Student: The target is toxin HicA: MSGKLPILSSKEVISILNKLGFEVIRQKGSHLFLRHGDGRCTVVPVHANKDIGRGLLKRILDEISMPRDEFLKLVK

The starting antibody Fv is: VH: QITLKESGPTLVKPTQTLTLTCTVSGFDQTLENVNWIRQPPGKALEWLGVILVGDRKRYNAAFMSRLTITKDNSKNQVVLTMNNMDPVDTATYYCARLVNINPHLLYTYWGQGTLVTVSS VL: DIQMTQSPSSLSASVGDRVTITCKASQDVFFFLAWYQQKPGKAPKLLIYDASNRKTGVPDRFSGSGYGTDFTFTISSLQPEDIATYFCQQQRKLPWTFGQGTKLEIK

The predicted pose of the binder on its target:
């Protein structure tokens, strides 16, 4: 069953990425850069706890090669 | 330190299936982030695919119809299988880890490469 | 897919010259860009990671700069042992893609 991606805060997205093994390696302006030990990386914009829209979240999941359905199980 | 070494046939006939093995040895013998990359003579490197954490596999779309990457944890090996070989597939094939995470742990390791010739 | 376009495709320079190679990405890769040296018959050797960070043991004459889509690799004073092909690789997202390479010769 495929559901819509949630709207999450940048803090929540970063927390999930940390649990998945991604670590912050650099911040430049409003962008937080994360990398996993296996080489995958992604960038999360951080603006005073603003929400990450579904489009950006989809892009983040694609960058980390995380299937949508698998991600949705993490967020429940 | 870690080493990667490619092994398999050096000559393959057109239409045959190529099977190459990447043996990972040394201190950290995890099989995640093992990439297959090839380089046709005198041409650019072409990324073929990777095995990621959680046994996830990603393939270059240009090759995915005939390409399979599997792993065997008991032998510390990552295996590339490529069906229906053609003379244009003649290249040096590498297995590699391609990413540096921080200056204390450099994960960029390349195998020596193996030349595979596809010819009658 | 992110395409990497490198220029020039070949370059001839004298010992001591400053050499500059450029790489352009078809999409923003931020700083996720690596530079490699490859000598004939050898596997590529990483020189620069994350656009500007020199790998440990790489001589100071090698440097990289850039952010986003436009990247530059520089050899400040060319040495005879620097004869090789140099290429970039984006590490923003799969599939990993490489520049076509710049063949460097010394005249």
């Amino acid at each position: 069953m495929s559901g819509k991606l949630p709207i999450l805060s940048s803090k929540e997205v970063i927390s999930i990425l940390n649990k998945l093994g991604f670590e912050v390696i650099r911040q430049k302006g409003s962008h937080l850069f994360l990398r996993h030990g296996d080489g995958r990386c992604t960038v999360v914009p951080v603006h005073a706890n603003k929400d990450i829209g579904r489009g950006l979240l989809k892009r983040i999941l694609d960058e980390i090669s995380m299937p949508r359905d698998e991600f949705l199980k993490l967020v429940k | 330190q870690i080493t990667l070494k490619e092994s398999g046939p050096t000559l393959v006939k057109p239409t045959q299936t190529l099977t190459l093995t990447c043996t990972v040895s040394g201190f950290d013998q995890t099989l995640e982030n093992v990439n297959w990359i090839r380089q046709p003579p005198g041409k650019a490197l072409e990324w073929l695919g990777v095995i990621l954490v959680g046994d996830r596999k990603r393939y270059n779309a240009a090759f995915m119809s005939r390409l399979t990457i599997t792993k065997d944890n008991s032998k510390n090996q990552v295996v590339l299988t490529m069906n229906n070989m053609d003379p244009v597939d003649t290249a040096t094939y590498y297995c590699a880890r391609l990413v540096n995470i921080n200056p204390h742990l450099l994960y960029t390791y390349w195998g020596q490469g193996t030349l595979v010739t596809v010819s009658s | 897919d992110i395409q990497m376009t490198q220029s020039p495709s070949s370059l001839s320079a004298s010992v001591g010259d400053r050499v500059t190679i450029t790489c352009k990405a078809s999409q923003d890769v931020f700083f996720f860009l690596a530079w490699y040296q490859q000598k004939p018959g050898k596997a590529p050797k990483l020189l620069i990671y994350d656009a500007s960070n020199r790998k440990t043991g790489v001589p100071d004459r090698f440097s990289g700069s850039g952010y986003g889509t436009d990247f530059t690799f520089t050899i400040s004073s060319l040495q005879p042992e620097d004869i090789a092909t140099y290429f970039c690789q984006q590490q923003r997202k799969l599939p990993w893609t490489f520049g076509q390479g710049t063949k460097l010769e010394i005249k």

Tutor: All the structures and changes in binding here are predictions, not measurements.

Student: Numbering sequentially along each chain, with H: for heavy, L: for light and no prefix for the target, take phenylalanine in place of H:Tyr107. This CDR-H3 tyrosine has no steady target contact. Would the variant be preferred over the start?

Tutor: No, the start is predicted to bind better and remains the template, the best design so far. Phenylalanine makes no steady contact either. H:Pro103 gains contact with Ile25 and H:Ile101 loses Arg35, but neither shift clearly explains the decline.

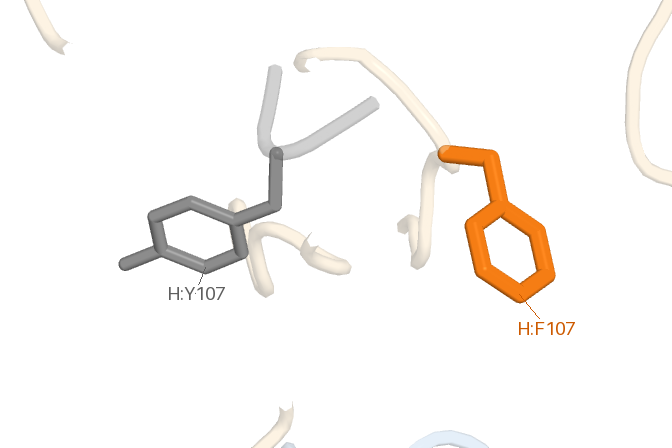
Phenylalanine (orange) in place of H:Tyr107 (gray, overlaid on the new pose), with no target residue, blue in other close-ups, near enough to draw. Here and below, any dashes link polar atoms that lie close in one sampled model; some don't hold up in repeat predictions, and the text doesn't count them.

Student: H:Asn33 in CDR-H1 rests against Asp38. What would you expect from phenylalanine in its place?

Tutor: Much weaker predicted binding. The ring still meets Asp38, but H:Val53 loses its packing against His36, and H:Arg58 against Ser65. A bulky ring beside this acidic loop residue may push CDR-H2 out of position.

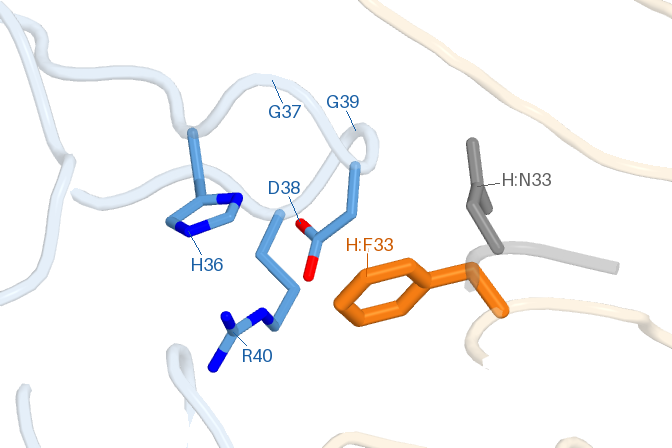
Phenylalanine in place of H:Asn33, with the target stretch from His36 to Arg40.

Student: L:Phe31 in CDR-L1 lies against Ile25, Arg26 and Phe33. Is tyrosine in its place bad news?

Tutor: Yes, predicted binding suffers. Tyrosine keeps Arg26 and Phe33 but loses Ile25. Accommodating the polar hydroxyl may shift the ring off that hydrophobic side chain.

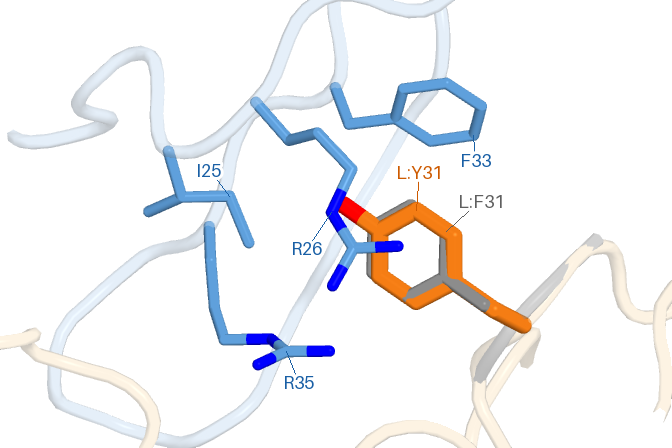
Tyrosine in place of L:Phe31, with target Ile25, Arg26, Phe33 and Arg35.

Student: L:Gln91 in CDR-L3 only grazes Cys41. Would tyrosine in its place beat the template?

Tutor: No, the template is expected to bind better. Tyrosine brushes Arg35 and Cys41 without settling against either, so it may add bulk where there is little room to use it.

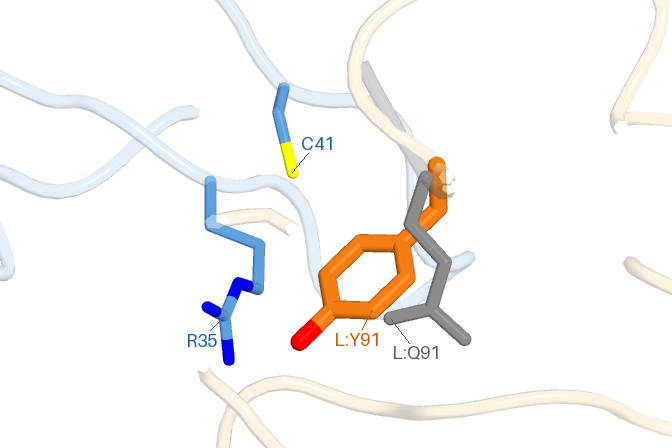
Tyrosine in place of L:Gln91, with target Arg35 and Cys41.

Student: Back to H:Tyr107, which has no lasting hold on the target. What would arginine in its place do, if anything?

Tutor: Probably nothing: computed binding is about the same, and the template stays. Arginine finds no steady partner. H:Ile101 again loses Arg35, so that loss alone is unlikely to explain the phenylalanine result here.

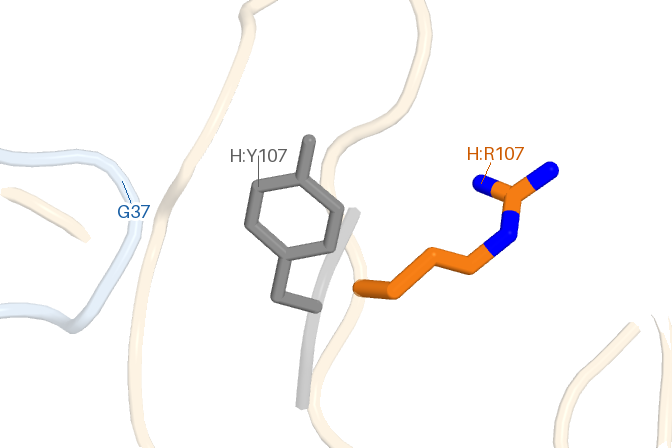
Arginine in place of H:Tyr107, with target Gly37.

Student: L:Asp50 in CDR-L2 forms a salt bridge with Arg35. Does asparagine in its place hurt?

Tutor: Yes, predicted binding falls sharply. The complex cannot be modelled with confidence, so the new contacts are unknown. Asparagine is similar in size but neutral, which suggests that the negative charge facing Arg35 is what matters.

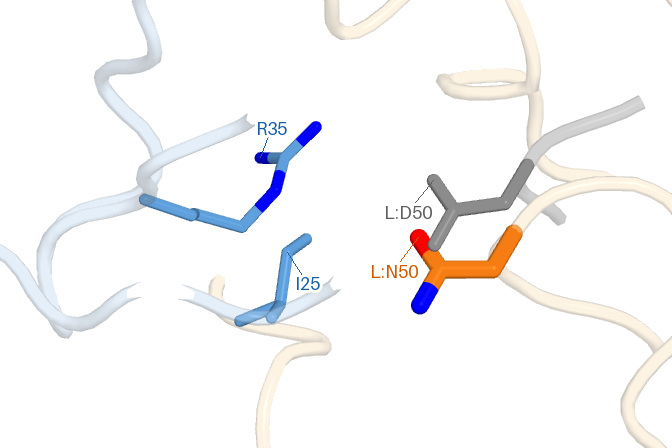
Asparagine in place of L:Asp50, with target Ile25 and Arg35.

Student: L:Leu94 in CDR-L3 just brushes Ser65. Would asparagine in its place be preferred?

Tutor: No, the template binds better in the prediction. Asparagine also just brushes Ser65, while H:Val53 loses His36 and H:Arg58 comes close to Arg40, another positive charge. That repulsion, or the loss of a hydrophobic side chain, could be the cost.

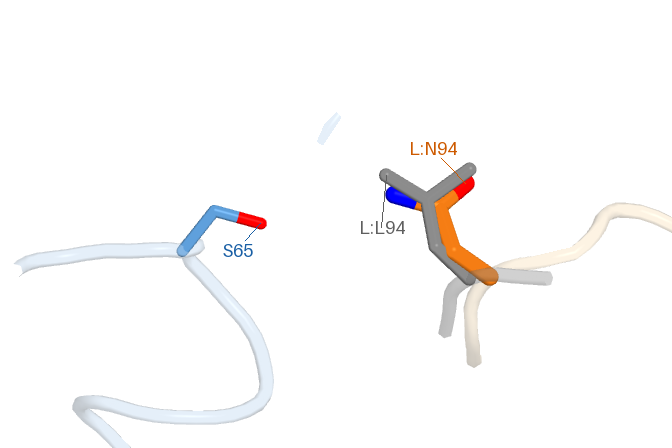
Asparagine in place of L:Leu94, with target Ser65.

Student: L:Phe32 in CDR-L1 nestles against Phe33, Arg35, Cys41 and Val43. How should asparagine in its place affect binding?

Tutor: It is expected to weaken it. Asparagine hydrogen-bonds to Arg35, but the ring's packing is gone, and H:Ile101 loses Arg35. A polar bond seems a poor exchange for an aromatic face covering these largely hydrophobic strand residues.

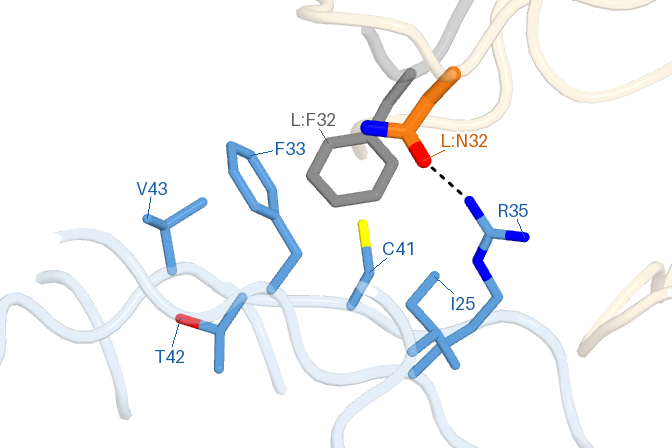
Asparagine in place of L:Phe32, with target residues including Phe33, Arg35, Cys41 and Val43.

Student: H:Arg56 in CDR-H2 touches Pro67, forms a salt bridge with Glu70 and sits near Arg40. Is alanine in its place bad news?

Tutor: No, it is predicted to be neutral, and the template keeps arginine. Alanine has no steady target contact. Relief from repulsion by Arg40 may offset the lost attractions.

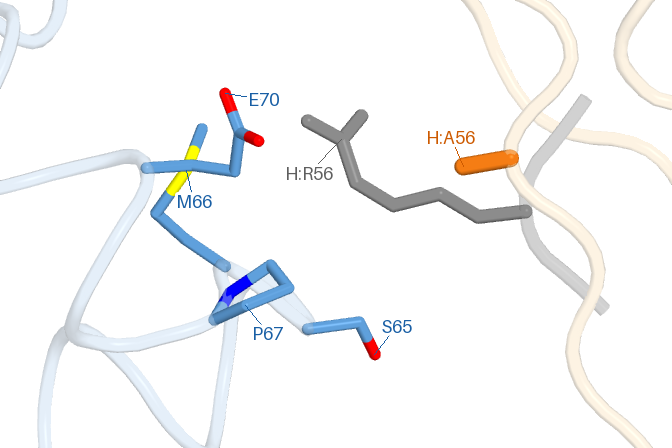
Alanine in place of H:Arg56, with target Ser65, Met66, Pro67 and Glu70.

Student: H:Asn100 in CDR-H3 hydrogen-bonds to Arg35 through its backbone. Would isoleucine in its place engage the target better?

Tutor: Yes, it is predicted to bind better, and this design becomes the template. Isoleucine lies against Arg35 and Gly37, and its backbone hydrogen-bonds to that of Gly37. H:Pro103 and L:Phe32 gain Ile25, although H:Val53 loses His36 and H:Ile101 loses Arg35. The branched hydrophobic side chain probably seats CDR-H3 more snugly against the target loop.

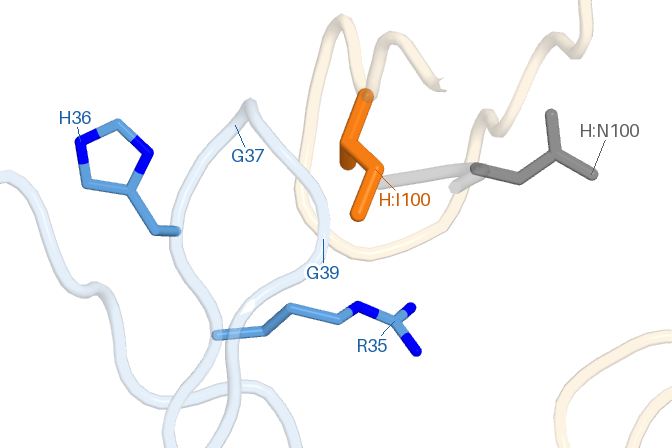
Isoleucine in place of H:Asn100, the old binder overlaid on the new pose, with target Arg35, His36, Gly37 and Gly39.

Student: In this template, L:Gln91 grazes Gly39 and Cys41. What would you expect from leucine in its place?

Tutor: Stronger predicted binding, so the mutation joins the template. Leucine's own contacts are just as faint, but L:Trp96 now meets Gly39 and H:Arg58 forms a salt bridge with Asp62, while H:Asn33 loses a hydrogen bond to the Asp38 backbone. The benefit may be indirect, with a nonpolar residue smaller than tyrosine helping its neighbors settle.

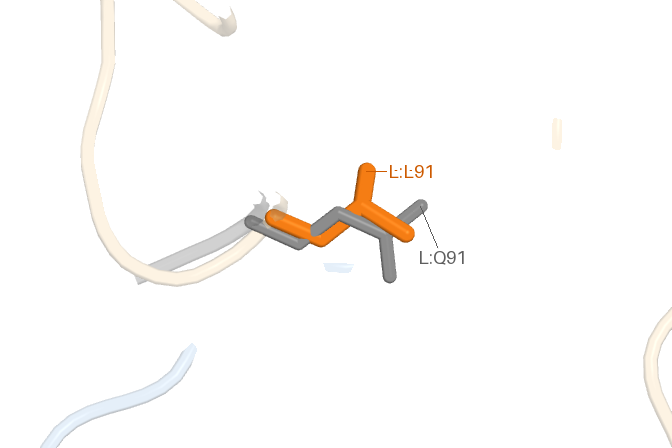
Leucine in place of L:Gln91, with no target residue near enough to draw.

Student: H:Asn102 in CDR-H3 hydrogen-bonds to Glu23. Is glutamate in its place harmful?

Tutor: No, computed binding is about level, and the template is unchanged. Glutamate makes no steady contact, plausibly avoiding the like-charged Glu23, while L:Phe32 picks up Arg35. The hydrogen bond appears dispensable.

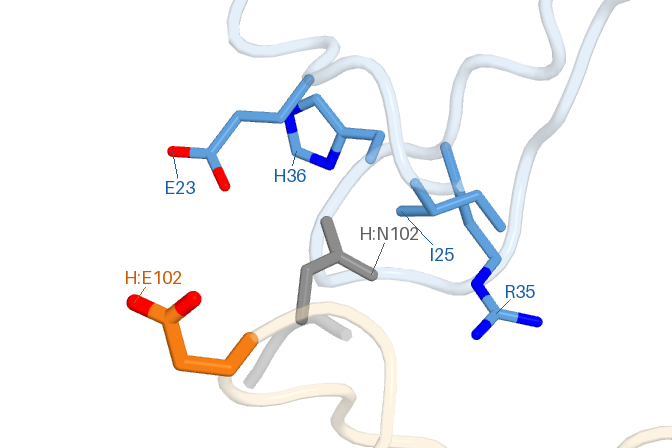
Glutamate in place of H:Asn102, with target Glu23, Ile25, Arg35 and His36.

Student: L:Arg92 in CDR-L3 forms a salt bridge with Glu63. Would tyrosine in its place be favored?

Tutor: No, neither is predicted to bind better, so arginine stays. Tyrosine leans on Glu63 and hydrogen-bonds to it, which apparently serves this helix residue about as well as a charge pair.

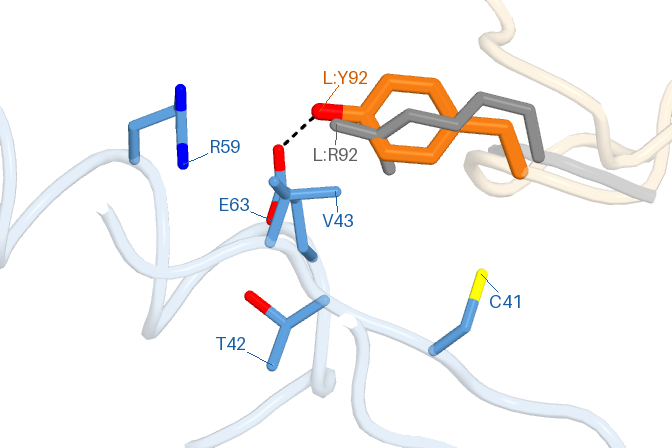
Tyrosine in place of L:Arg92, with target residues including Val43, Arg59 and Glu63.

Student: H:Leu98 in CDR-H3 only skims Gly37, Asp38 and Gly39. What would threonine in its place do?

Tutor: It is predicted to weaken binding greatly. Threonine skims the same residues, but H:Arg58 loses its salt bridge with Asp62, and L:Phe32 trades Ile25 for Arg35. Direct contacts explain little; leucine's hydrophobic bulk may support the surrounding binder loops.

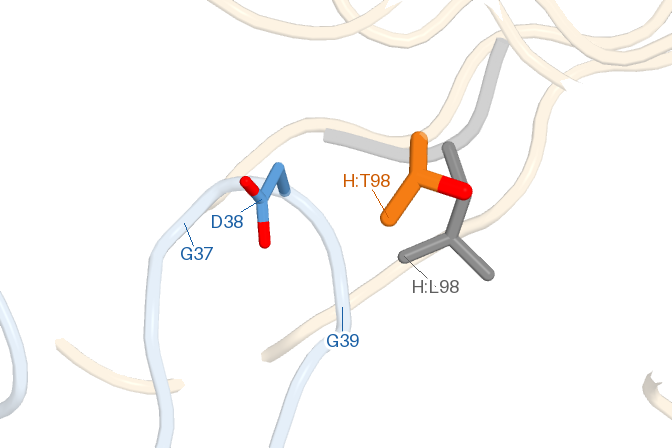
Threonine in place of H:Leu98, with target Gly37, Asp38 and Gly39.

Student: H:Leu52 in CDR-H2 presses against Arg40. Is threonine in its place a setback?

Tutor: Yes, modelled binding drops. Threonine merely grazes Asp38, and H:Arg58 now lies against the like-charged Arg40. H:Arg56 loses Pro67 and its hydrogen bond to the Ser65 backbone, and H:Arg58 loses its bond to the Asp62 backbone. Leucine may cover the nonpolar stem of Arg40 and keep the positive charges apart.

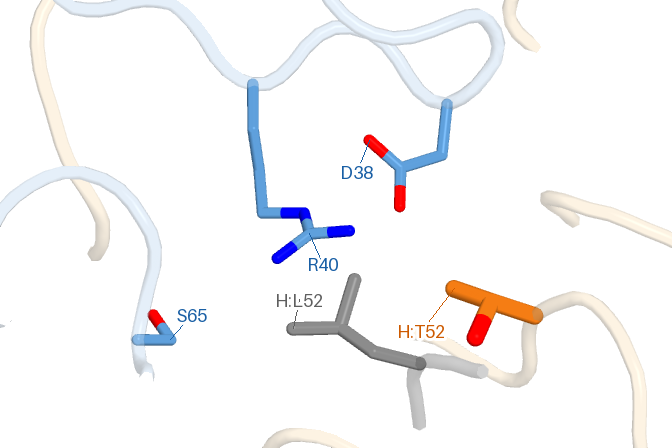
Threonine in place of H:Leu52, with target Asp38, Arg40 and Ser65.

Student: In the template, H:Arg56 bonds to the Ser65 backbone, touches Pro67 and pairs with Glu70. Would histidine in its place be preferred?

Tutor: No, the template is computed to bind better. Histidine keeps Pro67 and hydrogen-bonds to Glu70, and H:Ile100 gains Gly39, but the salt bridge and Ser65 bond disappear. Since alanine is neutral on the starting template, arginine may matter more in this one, or the ring may fit awkwardly.

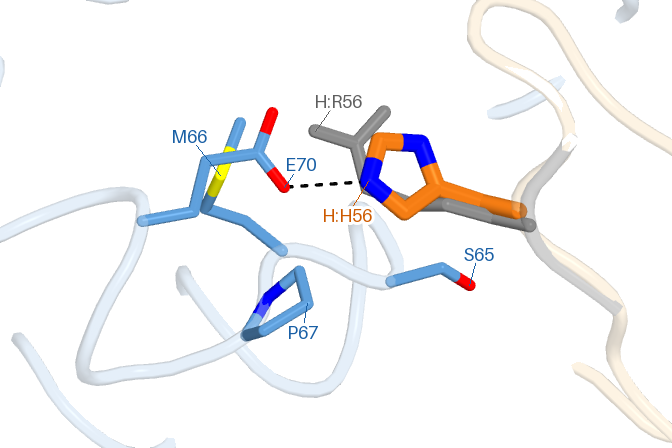
Histidine in place of H:Arg56, with target Ser65, Met66, Pro67 and Glu70.

Student: What do you expect from glycine in place of H:Leu98, the leucine skimming Gly37 through Gly39?

Tutor: A large fall in predicted binding. Glycine has no steady contact. H:Leu105 gains Gly39, but H:Leu52 slips from Arg40 to Asp38, H:Arg58 approaches Arg40, and H:Arg56 loses Ser65 and Pro67. As with threonine, removing bulk seems to unsettle the neighboring loops.

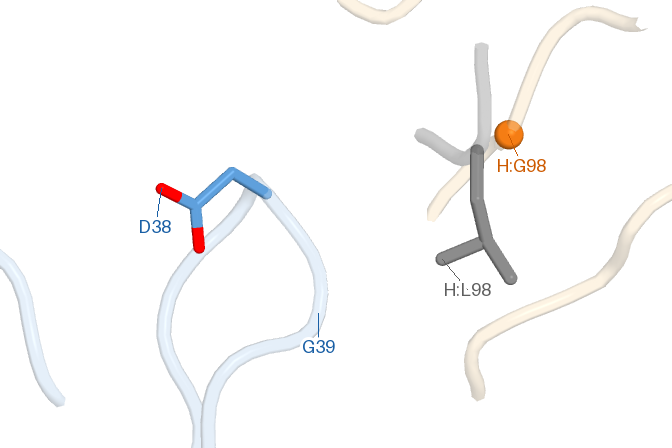
Glycine in place of H:Leu98, with target Asp38 and Gly39.

Student: Is phenylalanine in place of L:Leu94, which hardly reaches Ser65, bad news?

Tutor: No, good news: predicted binding rises, and the mutation is kept. The ring rests against Arg40, and aromatic faces generally suit arginine. Given the decline with asparagine, this position seems to favor a large nonpolar side chain.

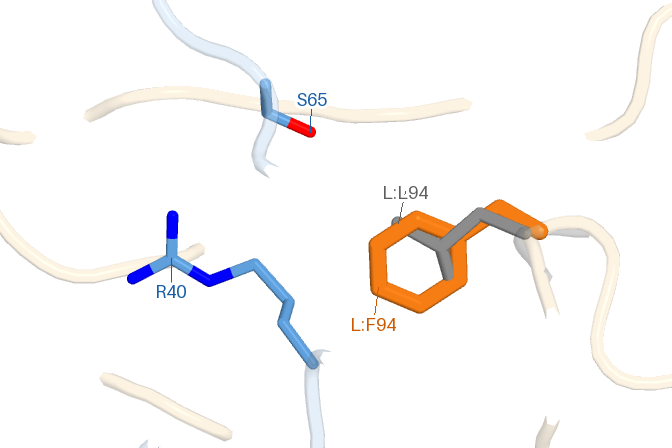
Phenylalanine in place of L:Leu94, with target Arg40 and Ser65.

Student: Which design ranks highest overall?

Tutor: The one with isoleucine in place of H:Asn100, leucine in place of L:Gln91 and phenylalanine in place of L:Leu94. It is predicted to bind far better than the start, with a confidently modelled interface.

Its sequence is: VH: QITLKESGPTLVKPTQTLTLTCTVSGFDQTLENVNWIRQPPGKALEWLGVILVGDRKRYNAAFMSRLTITKDNSKNQVVLTMNNMDPVDTATYYCARLVIINPHLLYTYWGQGTLVTVSS VL: DIQMTQSPSSLSASVGDRVTITCKASQDVFFFLAWYQQKPGKAPKLLIYDASNRKTGVPDRFSGSGYGTDFTFTISSLQPEDIATYFCQQLRKFPWTFGQGTKLEIK

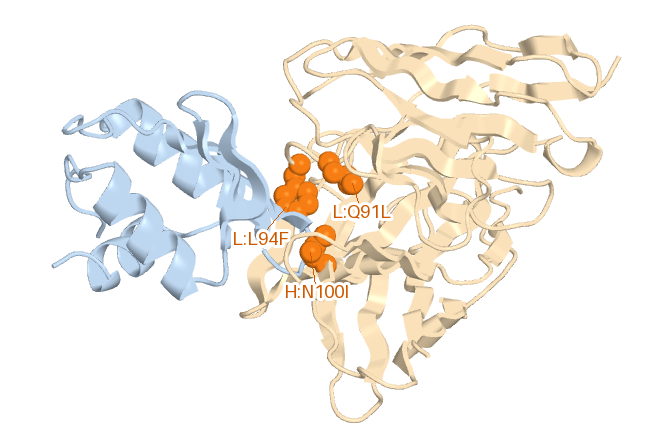
The final complex, with the target pale blue, the binder pale orange and side chains that differ from the start as orange spheres.

Student: So what does HicA want from a binder?

Tutor: On the target's strands, the predictions favor phenylalanines at L:31 and L:32 covering the patch around Ile25 and Phe33, with the negative charge of L:Asp50 facing Arg35. Around Gly37 to Arg40, they favor hydrophobic side chains: H:Ile100 against Arg35 and Gly37, and H:Leu52 and L:Phe94 against Arg40. Leucine is also preferred at H:98 and L:91, despite little direct contact.

H:Arg56, H:Arg58 and L:Arg92 pair with Glu70, Asp62 and Glu63 on the helices, though not every salt bridge looks essential: tyrosine does about as well at L:92, as does alanine at H:56 in the starting design.

The predictions argue most strongly against neutralizing L:Asp50, shrinking H:Leu98 or putting a bulky ring at H:33. They also disfavor small polar replacements at L:32, L:94 and H:52, tyrosine at L:31 or L:91, histidine at H:56 and phenylalanine at H:107.